The target was a Rid family hydrolase from an unclassified Streptomyces.

Target sequence: MSPRITRINPDRLHPTPGYHHITVVEAGRTAHLAGQCPLDRDGVLVGPGSLDAQIDQVAANALAALAAVGAEPDDVVRSVIYVCTDVTEVLGAAWRRLTASAIGPAFTTASTLLGVNRLGFTGQLVEVDLTAALP

Starting minibinder sequence: SSGGRRLAALTLDAYADSEEEVKELQKEIQKAAEEAAKESSYPIKVYLANVQRNSKLGENGRDATVFFRADSEEAKKEYEEILRKKAEKYIQ

This is the structural model for those sequences.
């Protein structure tokens, strides 16, 4: 029986800290989530000046989006994490907090972590872009 | 929507006058969600509790949402009843 989602790290590629180089998905429906931002329901930034608080709100918003389509964090097959920083240690801290969060399983498949100069909302420090393979 | 697994959300109307009260309410709702899971007859995974503004409930109105997994509609309904009861004191 073929698994719906297969994670692969070829021996010729570097070892990875939790994510996988390749994720193979059986044919089916895919949910492409818009980048999740640390805004509340009213569009107001949560946790100004606090990357940790913003990450926590992004995790909650990601769960809301996944729930709306009947998906779970374990169904995420691709993620991109954007952090407003030029400091590598800040990227590492964001990775650790996201992987330890309620949506941590989302970061065990194909993933990209980027530092960027600016994100779309004033004061925004983090954005997470997810793609889920629907059951 | 999905047949075998259910990430679900229960949202309760709540009120908090300040960001400090929001943080405290969020901690209390998280605790209630975990206690409700322990009392459930079925396996329940609690993902997180989040409290955020809901201006439709007025200036101090909040949505208090618990994200959880229940493996059946029966498990979901039982859990929601237990959680509502435990959270009753916070939503008024």
């Amino acid at each position: 029986m073929s698994p719906r989602i297969t994670r692969i790290n070829p021996d010729r590629l570097h070892p990875t800290p939790g994510y996988h180089h390749i994720t193979v998905v059986e044919a089916g429906r895919t949910a492409h989530l818009a980048g999740q931002c640390p805004l509340d329901r009213d569009g107001v930034l949560v946790g100004p000046g606090s990357l940790d608080a913003q990450i926590d709100q992004v995790a909650a918003n990601a769960l809301a989006a996944l729930a709306a389509v009947g998906a779970e964090p374990d169904d995420v097959v691709r993620s991109v994490i954007y952090v407003c920083t030029d400091v590598t240690e800040v990227l590492g801290a964001a990775w650790r907090r996201l992987t330890a969060s309620a949506i941590g399983p989302a970061f065990t498949t194909a993933s990209t972590l980027l530092g960027v100069n600016r994100l779309g909302f004033t004061g925004q420090l983090v954005e997470v872009d997810l793609t889920a393979a629907l059951p | 929507s999905s047949g075998g697994r259910r990430l679900a959300a229960l949202t309760l109307d709540a009120y908090a006058d300040s960001e400090e009260e929001v943080k405290e309410l969020q901690k209390e709702i998280q605790k209630a969600a975990e206690e409700a899971a322990k009392e459930s007859s079925y396996p329940i995974k609690v993902y997180l509790a989040n409290v955020q503004r809901n201006s439709k409930l007025g200036e101090n109105g909040r949505d208090a949402t618990v994200f959880f997994r229940a493996d059946s509609e029966e498990a979901k309904k039982e859990y929601e009843e237990i959680l509502r009861k435990k959270a009753e004191k916070y939503i008024q």

All structures and outcomes described here were computed, and none was measured.

The first mutant combined L7→P/L48→F/S55→A/F67→Y in the binder, and predicted binding was far weaker. L7, L48 and F67 had projected from neighbouring strands onto a hydrophobic helical surface around target L63, while S55 had hydrogen-bonded to target D42. The mutant could not be placed reliably on the target. Proline disrupts strands and alanine lacks serine's hydroxyl, but no single change could be blamed. The starting sequence remained the working design.

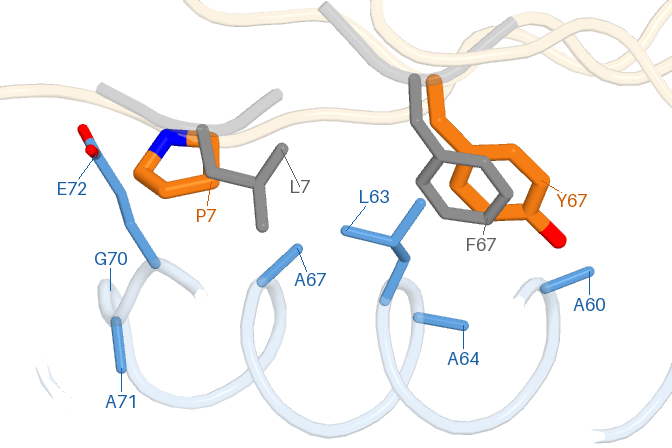
L7→P and F67→Y near target L63, A64, A67 and E72, with old side chains gray, new ones orange and target residues blue. These views use one predicted model apiece and draw its polar contacts as dashes; the text goes by what most predictions agree on, which may be fewer bonds.

With N50→H, in the second strand, predicted affinity rose. Histidine preserved asparagine's hydrogen bond to target Q57 and its contact with target A60. Binder Y47 and Q52 gained hydrogen bonds to target E72 and Q57, respectively, while contacts with target A59 and A102 were lost. The ring may have favoured a slightly different seating with better polar pairing. This mutant became the working design.

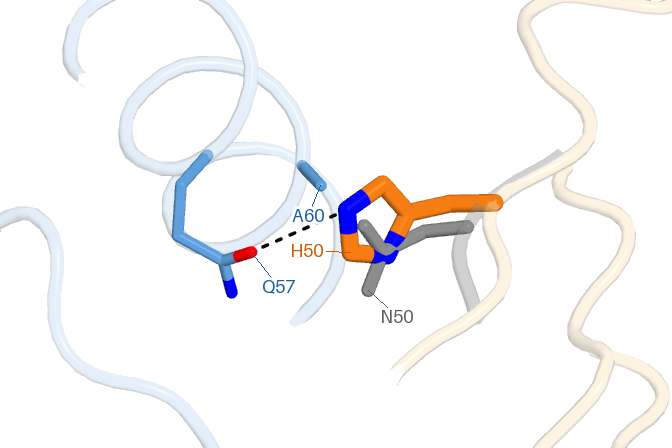
N50→H beside target Q57 and A60.

D63→Q, in the third strand, left predicted binding about the same and was not kept. Glutamine still lay against target R41 but could not form aspartate's salt bridge, and binder N54 also lost its packing against that arginine. The charge pair therefore appeared dispensable.

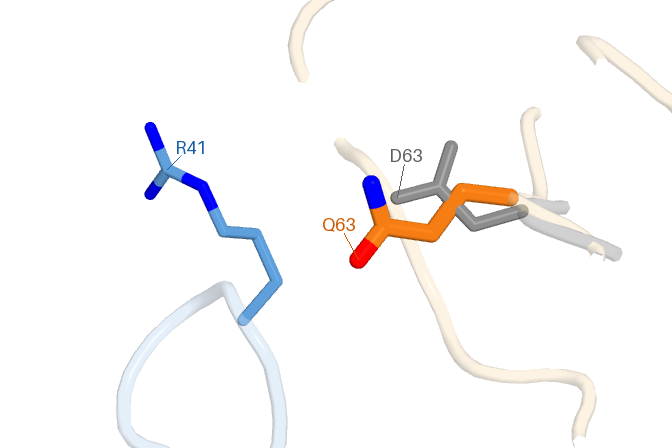
D63→Q beside target R41.

R69→K, further along that strand, was predicted to be tolerated, without benefit. Lysine reproduced both the packing and the salt bridge with target E72, suggesting that either long, positive side chain could serve. Arginine stayed.

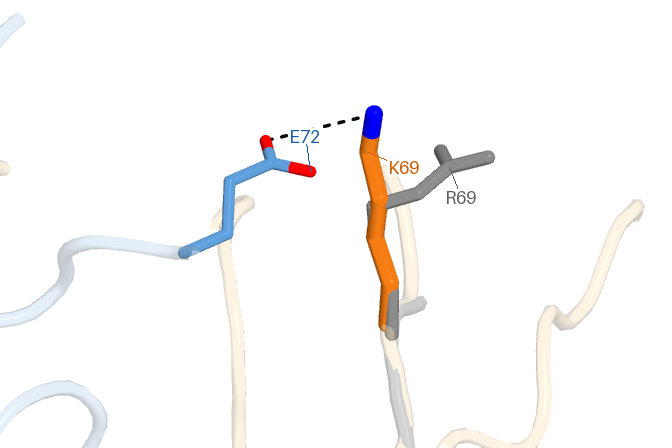
R69→K beside target E72.

After the loop change K56→M, predicted affinity was essentially level. Lysine had placed a positive charge near target R41, whereas methionine made no lasting target contact. Any relief from repulsion may have been offset, because binder D63 lost its salt bridge to R41 and binder N54 its packing there. The change was dropped.

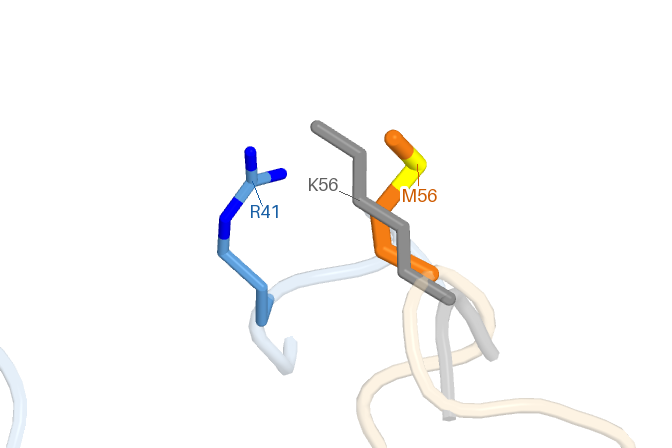
K56→M near target R41.

L48→M, in the second strand, made no clear difference to the modelled interface. Methionine kept leucine's contacts with target A60 and L63 and reached target A59, while binder F67 added a contact with target A60. Another flexible hydrophobic residue thus seemed to fit, but the wider coverage brought no advantage and leucine was retained.

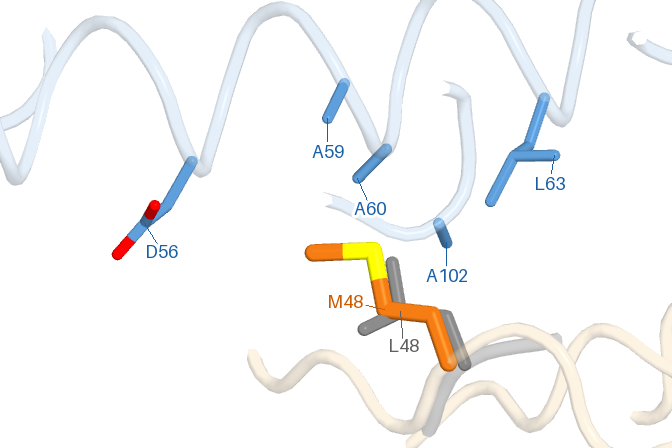
L48→M among target D56, A59, A60, L63 and A102.

F67→M weakened predicted binding and was rejected. Both side chains reached from the third strand to target L63 and A64, so the contacts alone did not explain the loss. A flat, rigid phenyl ring may have covered this shallow hydrophobic surface better than a flexible chain.

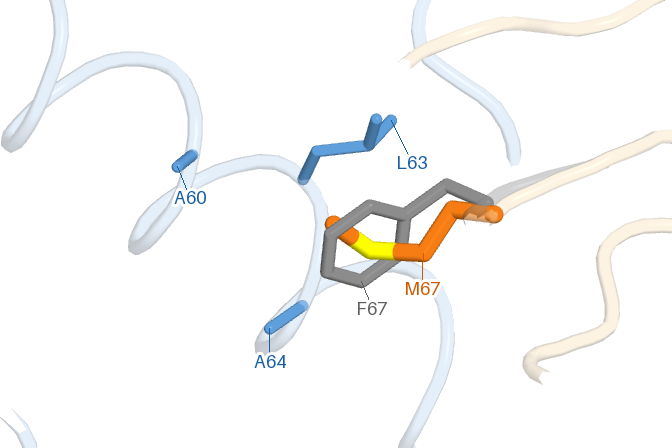
F67→M facing target A60, L63 and A64.

With L7→Y, in the first strand, the modelled interface deteriorated. Tyrosine maintained leucine's contacts with target L66, A67, A71 and E72 and even added a hydrogen bond to the backbone of target L63. That bond may not have repaid the cost of fitting a larger, more polar group at the end of the target helix. Leucine remained.

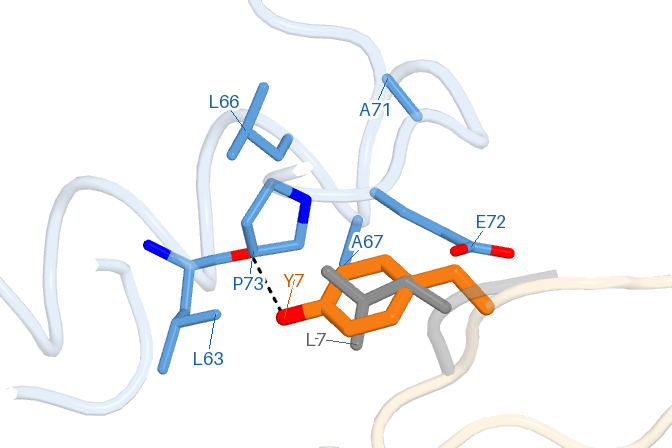
L7→Y among target L63, L66, A67, A71, E72 and P73.

For L7→M/S41→K/H50→R/Q52→D, predicted affinity fell sharply, and the set was discarded. Binder M7 exchanged target L66 for L63, and binder position 41 stayed out of contact. R50 still touched target A60 but lacked histidine's hydrogen bond to target Q57. D52 only grazed Q57, losing glutamine's hydrogen bond and its contact with target D40, which an acidic residue might repel. Binder N54 also lost its packing against target R41. Disrupted bonding to Q57 was a plausible cause, although no change was isolated.

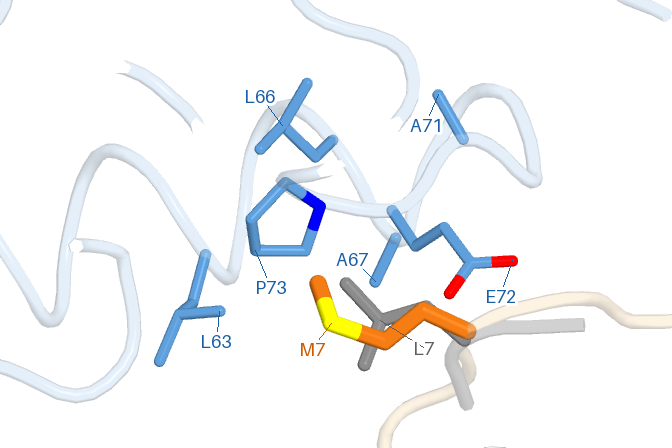
L7→M among target L63, L66, A67, A71, E72 and P73.

E73→K, in the binder's second helix, was predicted to be neutral and was not adopted. Neither residue held a contact with the target, which probably explained why reversing the charge mattered so little.

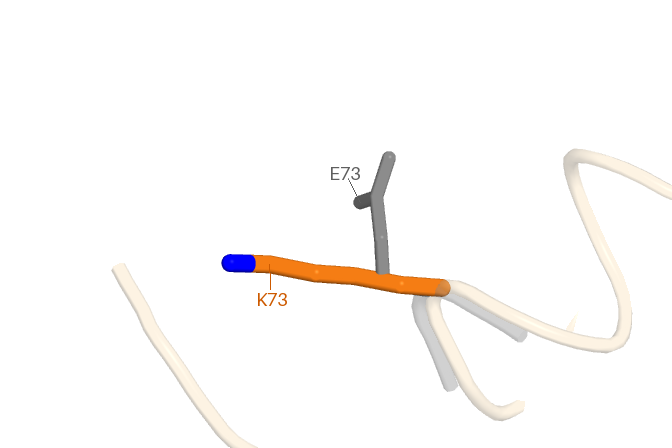
E73→K, with no target residue near enough to be drawn.

The combination L7→F/Y47→F/Q52→H/F67→Y was predicted to be severely damaging, and gave no dependable bound arrangement. It removed the hydroxyl of Y47, which had been hydrogen-bonded to target E72, and the amide of Q52, which had been bonded to target Q57. It also enlarged both residues 7 and 67 over the target helix. Crowding or lost hydrogen bonds could have been responsible, but their effects were inseparable. The working design was unchanged.

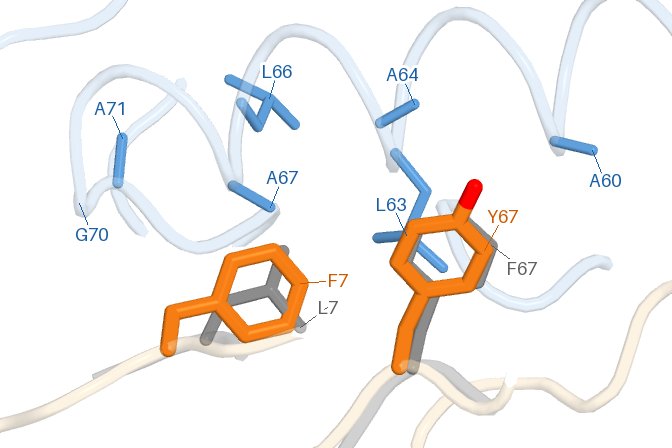
L7→F and F67→Y near target L63, A64, L66 and A67.

On making L48→Q, predicted affinity fell. Glutamine still touched target L63 but lost leucine's contact with target A60. Since methionine, of similar length, had been tolerated, the polar amide was probably a poor match for this nonpolar patch. The change was not carried forward.

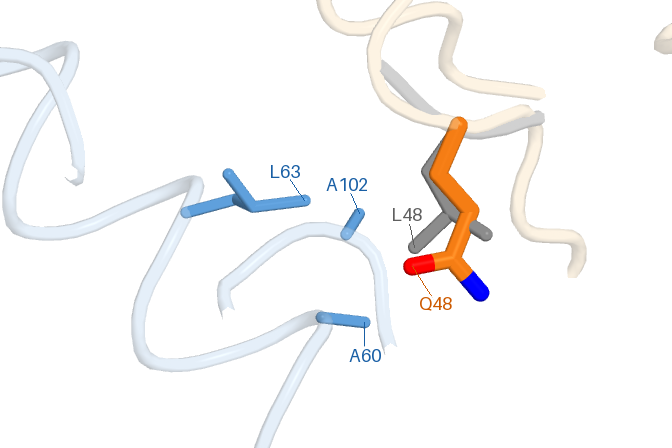
L48→Q near target A60, L63 and A102.

N54→Y, in the loop after the second strand, strengthened predicted binding. Asparagine had both touched and hydrogen-bonded to target R41, and tyrosine kept only the packing. Aromatic rings can stack against arginine's positive guanidinium group, which may have outweighed the lost bond. The mutant replaced the working design.

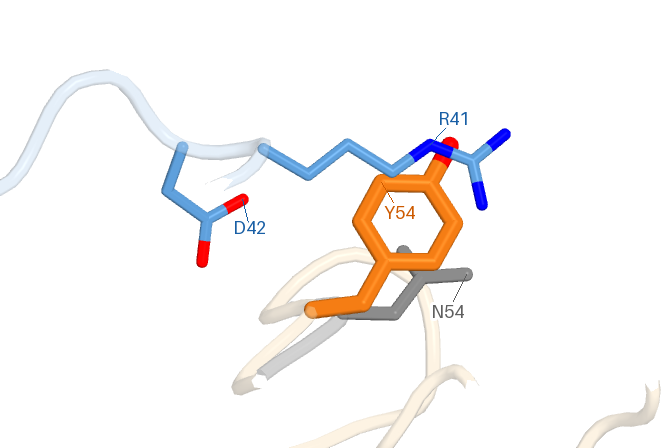
N54→Y beside target R41 and D42.

A33→G, in the binder's first helix, left predicted affinity much as it was. Neither residue engaged the target, and a contact gained between binder L7 and target L63 brought no evident benefit. Alanine was kept.

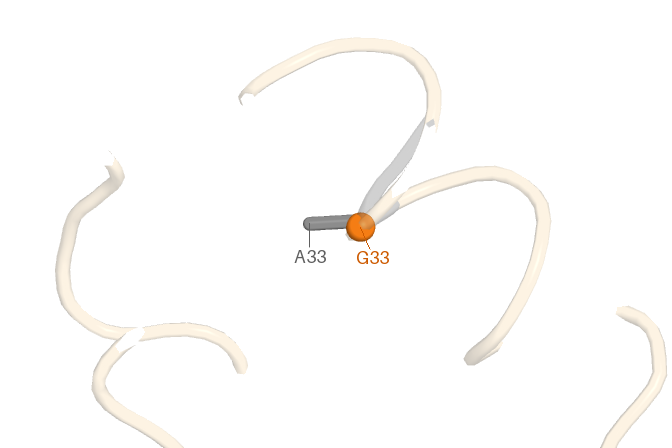
A33→G, with no target residue near enough to be drawn.

A9→P, in the first strand, was predicted to be tolerated but no better, and was set aside. Alanine had made no persistent target contact and proline merely brushed target A67, so this position seemed peripheral to the interface.

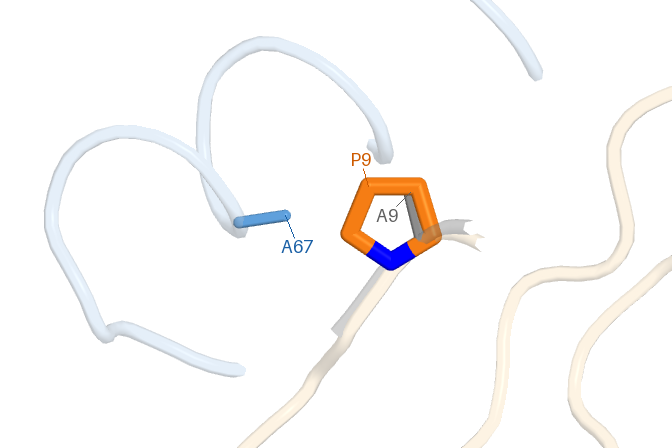
A9→P near target A67.

With A8→Y/I29→M/E59→P/E81→A, the modelled interface improved. None of the original residues had maintained a target contact, and among the replacements only Y8, in the first strand, skimmed target A67. Nearby, binder R6 gained a hydrogen bond to the backbone of target A67 and a contact with target G70, while binder L7 traded target A71 for L63. The gain may have been indirect, through a repositioned first strand, and could not be assigned to one change. The whole set entered the working design.

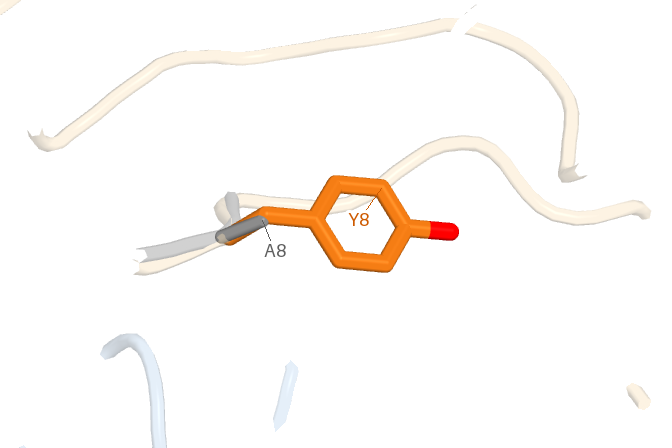
A8→Y, with no target residue near enough to be drawn.

This was the best design overall, carrying A8→Y/I29→M/N50→H/N54→Y/E59→P/E81→A. Its interface was modelled with confidence, and its predicted binding was far stronger than that of the starting design.

Final minibinder sequence: SSGGRRLYALTLDAYADSEEEVKELQKEMQKAAEEAAKESSYPIKVYLAHVQRYSKLGPNGRDATVFFRADSEEAKKEYEAILRKKAEKYIQ

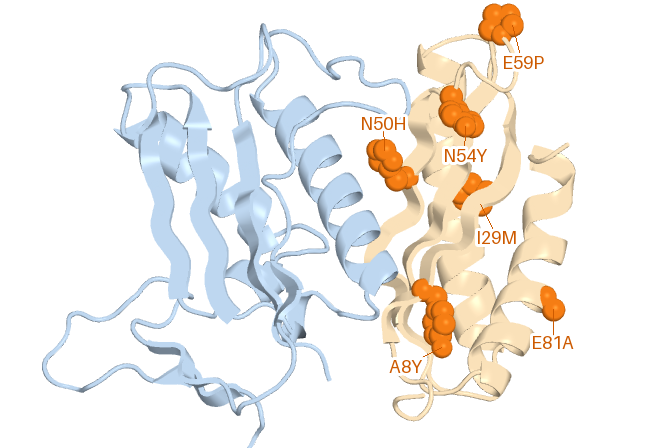
The final complex, with the target pale blue, the binder pale orange and side chains that differ from the start shown as orange spheres.

Overall, the predictions favoured a binder sheet laying hydrophobic side chains across the target helix from A60 to A67. Leucine suited binder position 7, leucine or methionine position 48, and phenylalanine position 67. Toward one end of this patch, histidine was preferred over asparagine at binder position 50, hydrogen-bonding to target Q57 alongside binder Q52, and tyrosine was preferred at position 54, against target R41. Binder R53 and S55 bonded to target D40 and D42, although neither was tested alone. At the other end, target E72 was met by binder R5, the hydroxyl of Y47 and a positive residue at position 69, while binder R6 bonded to the backbone of target A67.

The predictions argued against tyrosine at binder position 7, polar glutamine at 48 and methionine at 67. They also disfavoured the combinations that altered residue 7 together with hydrogen-bonding residues at 47, 50, 52 or 55, without identifying the culprit. Removing the charge at binder position 56 or 63 offered no predicted gain, and an added hydrogen bond or contact was not by itself a sign of stronger predicted binding.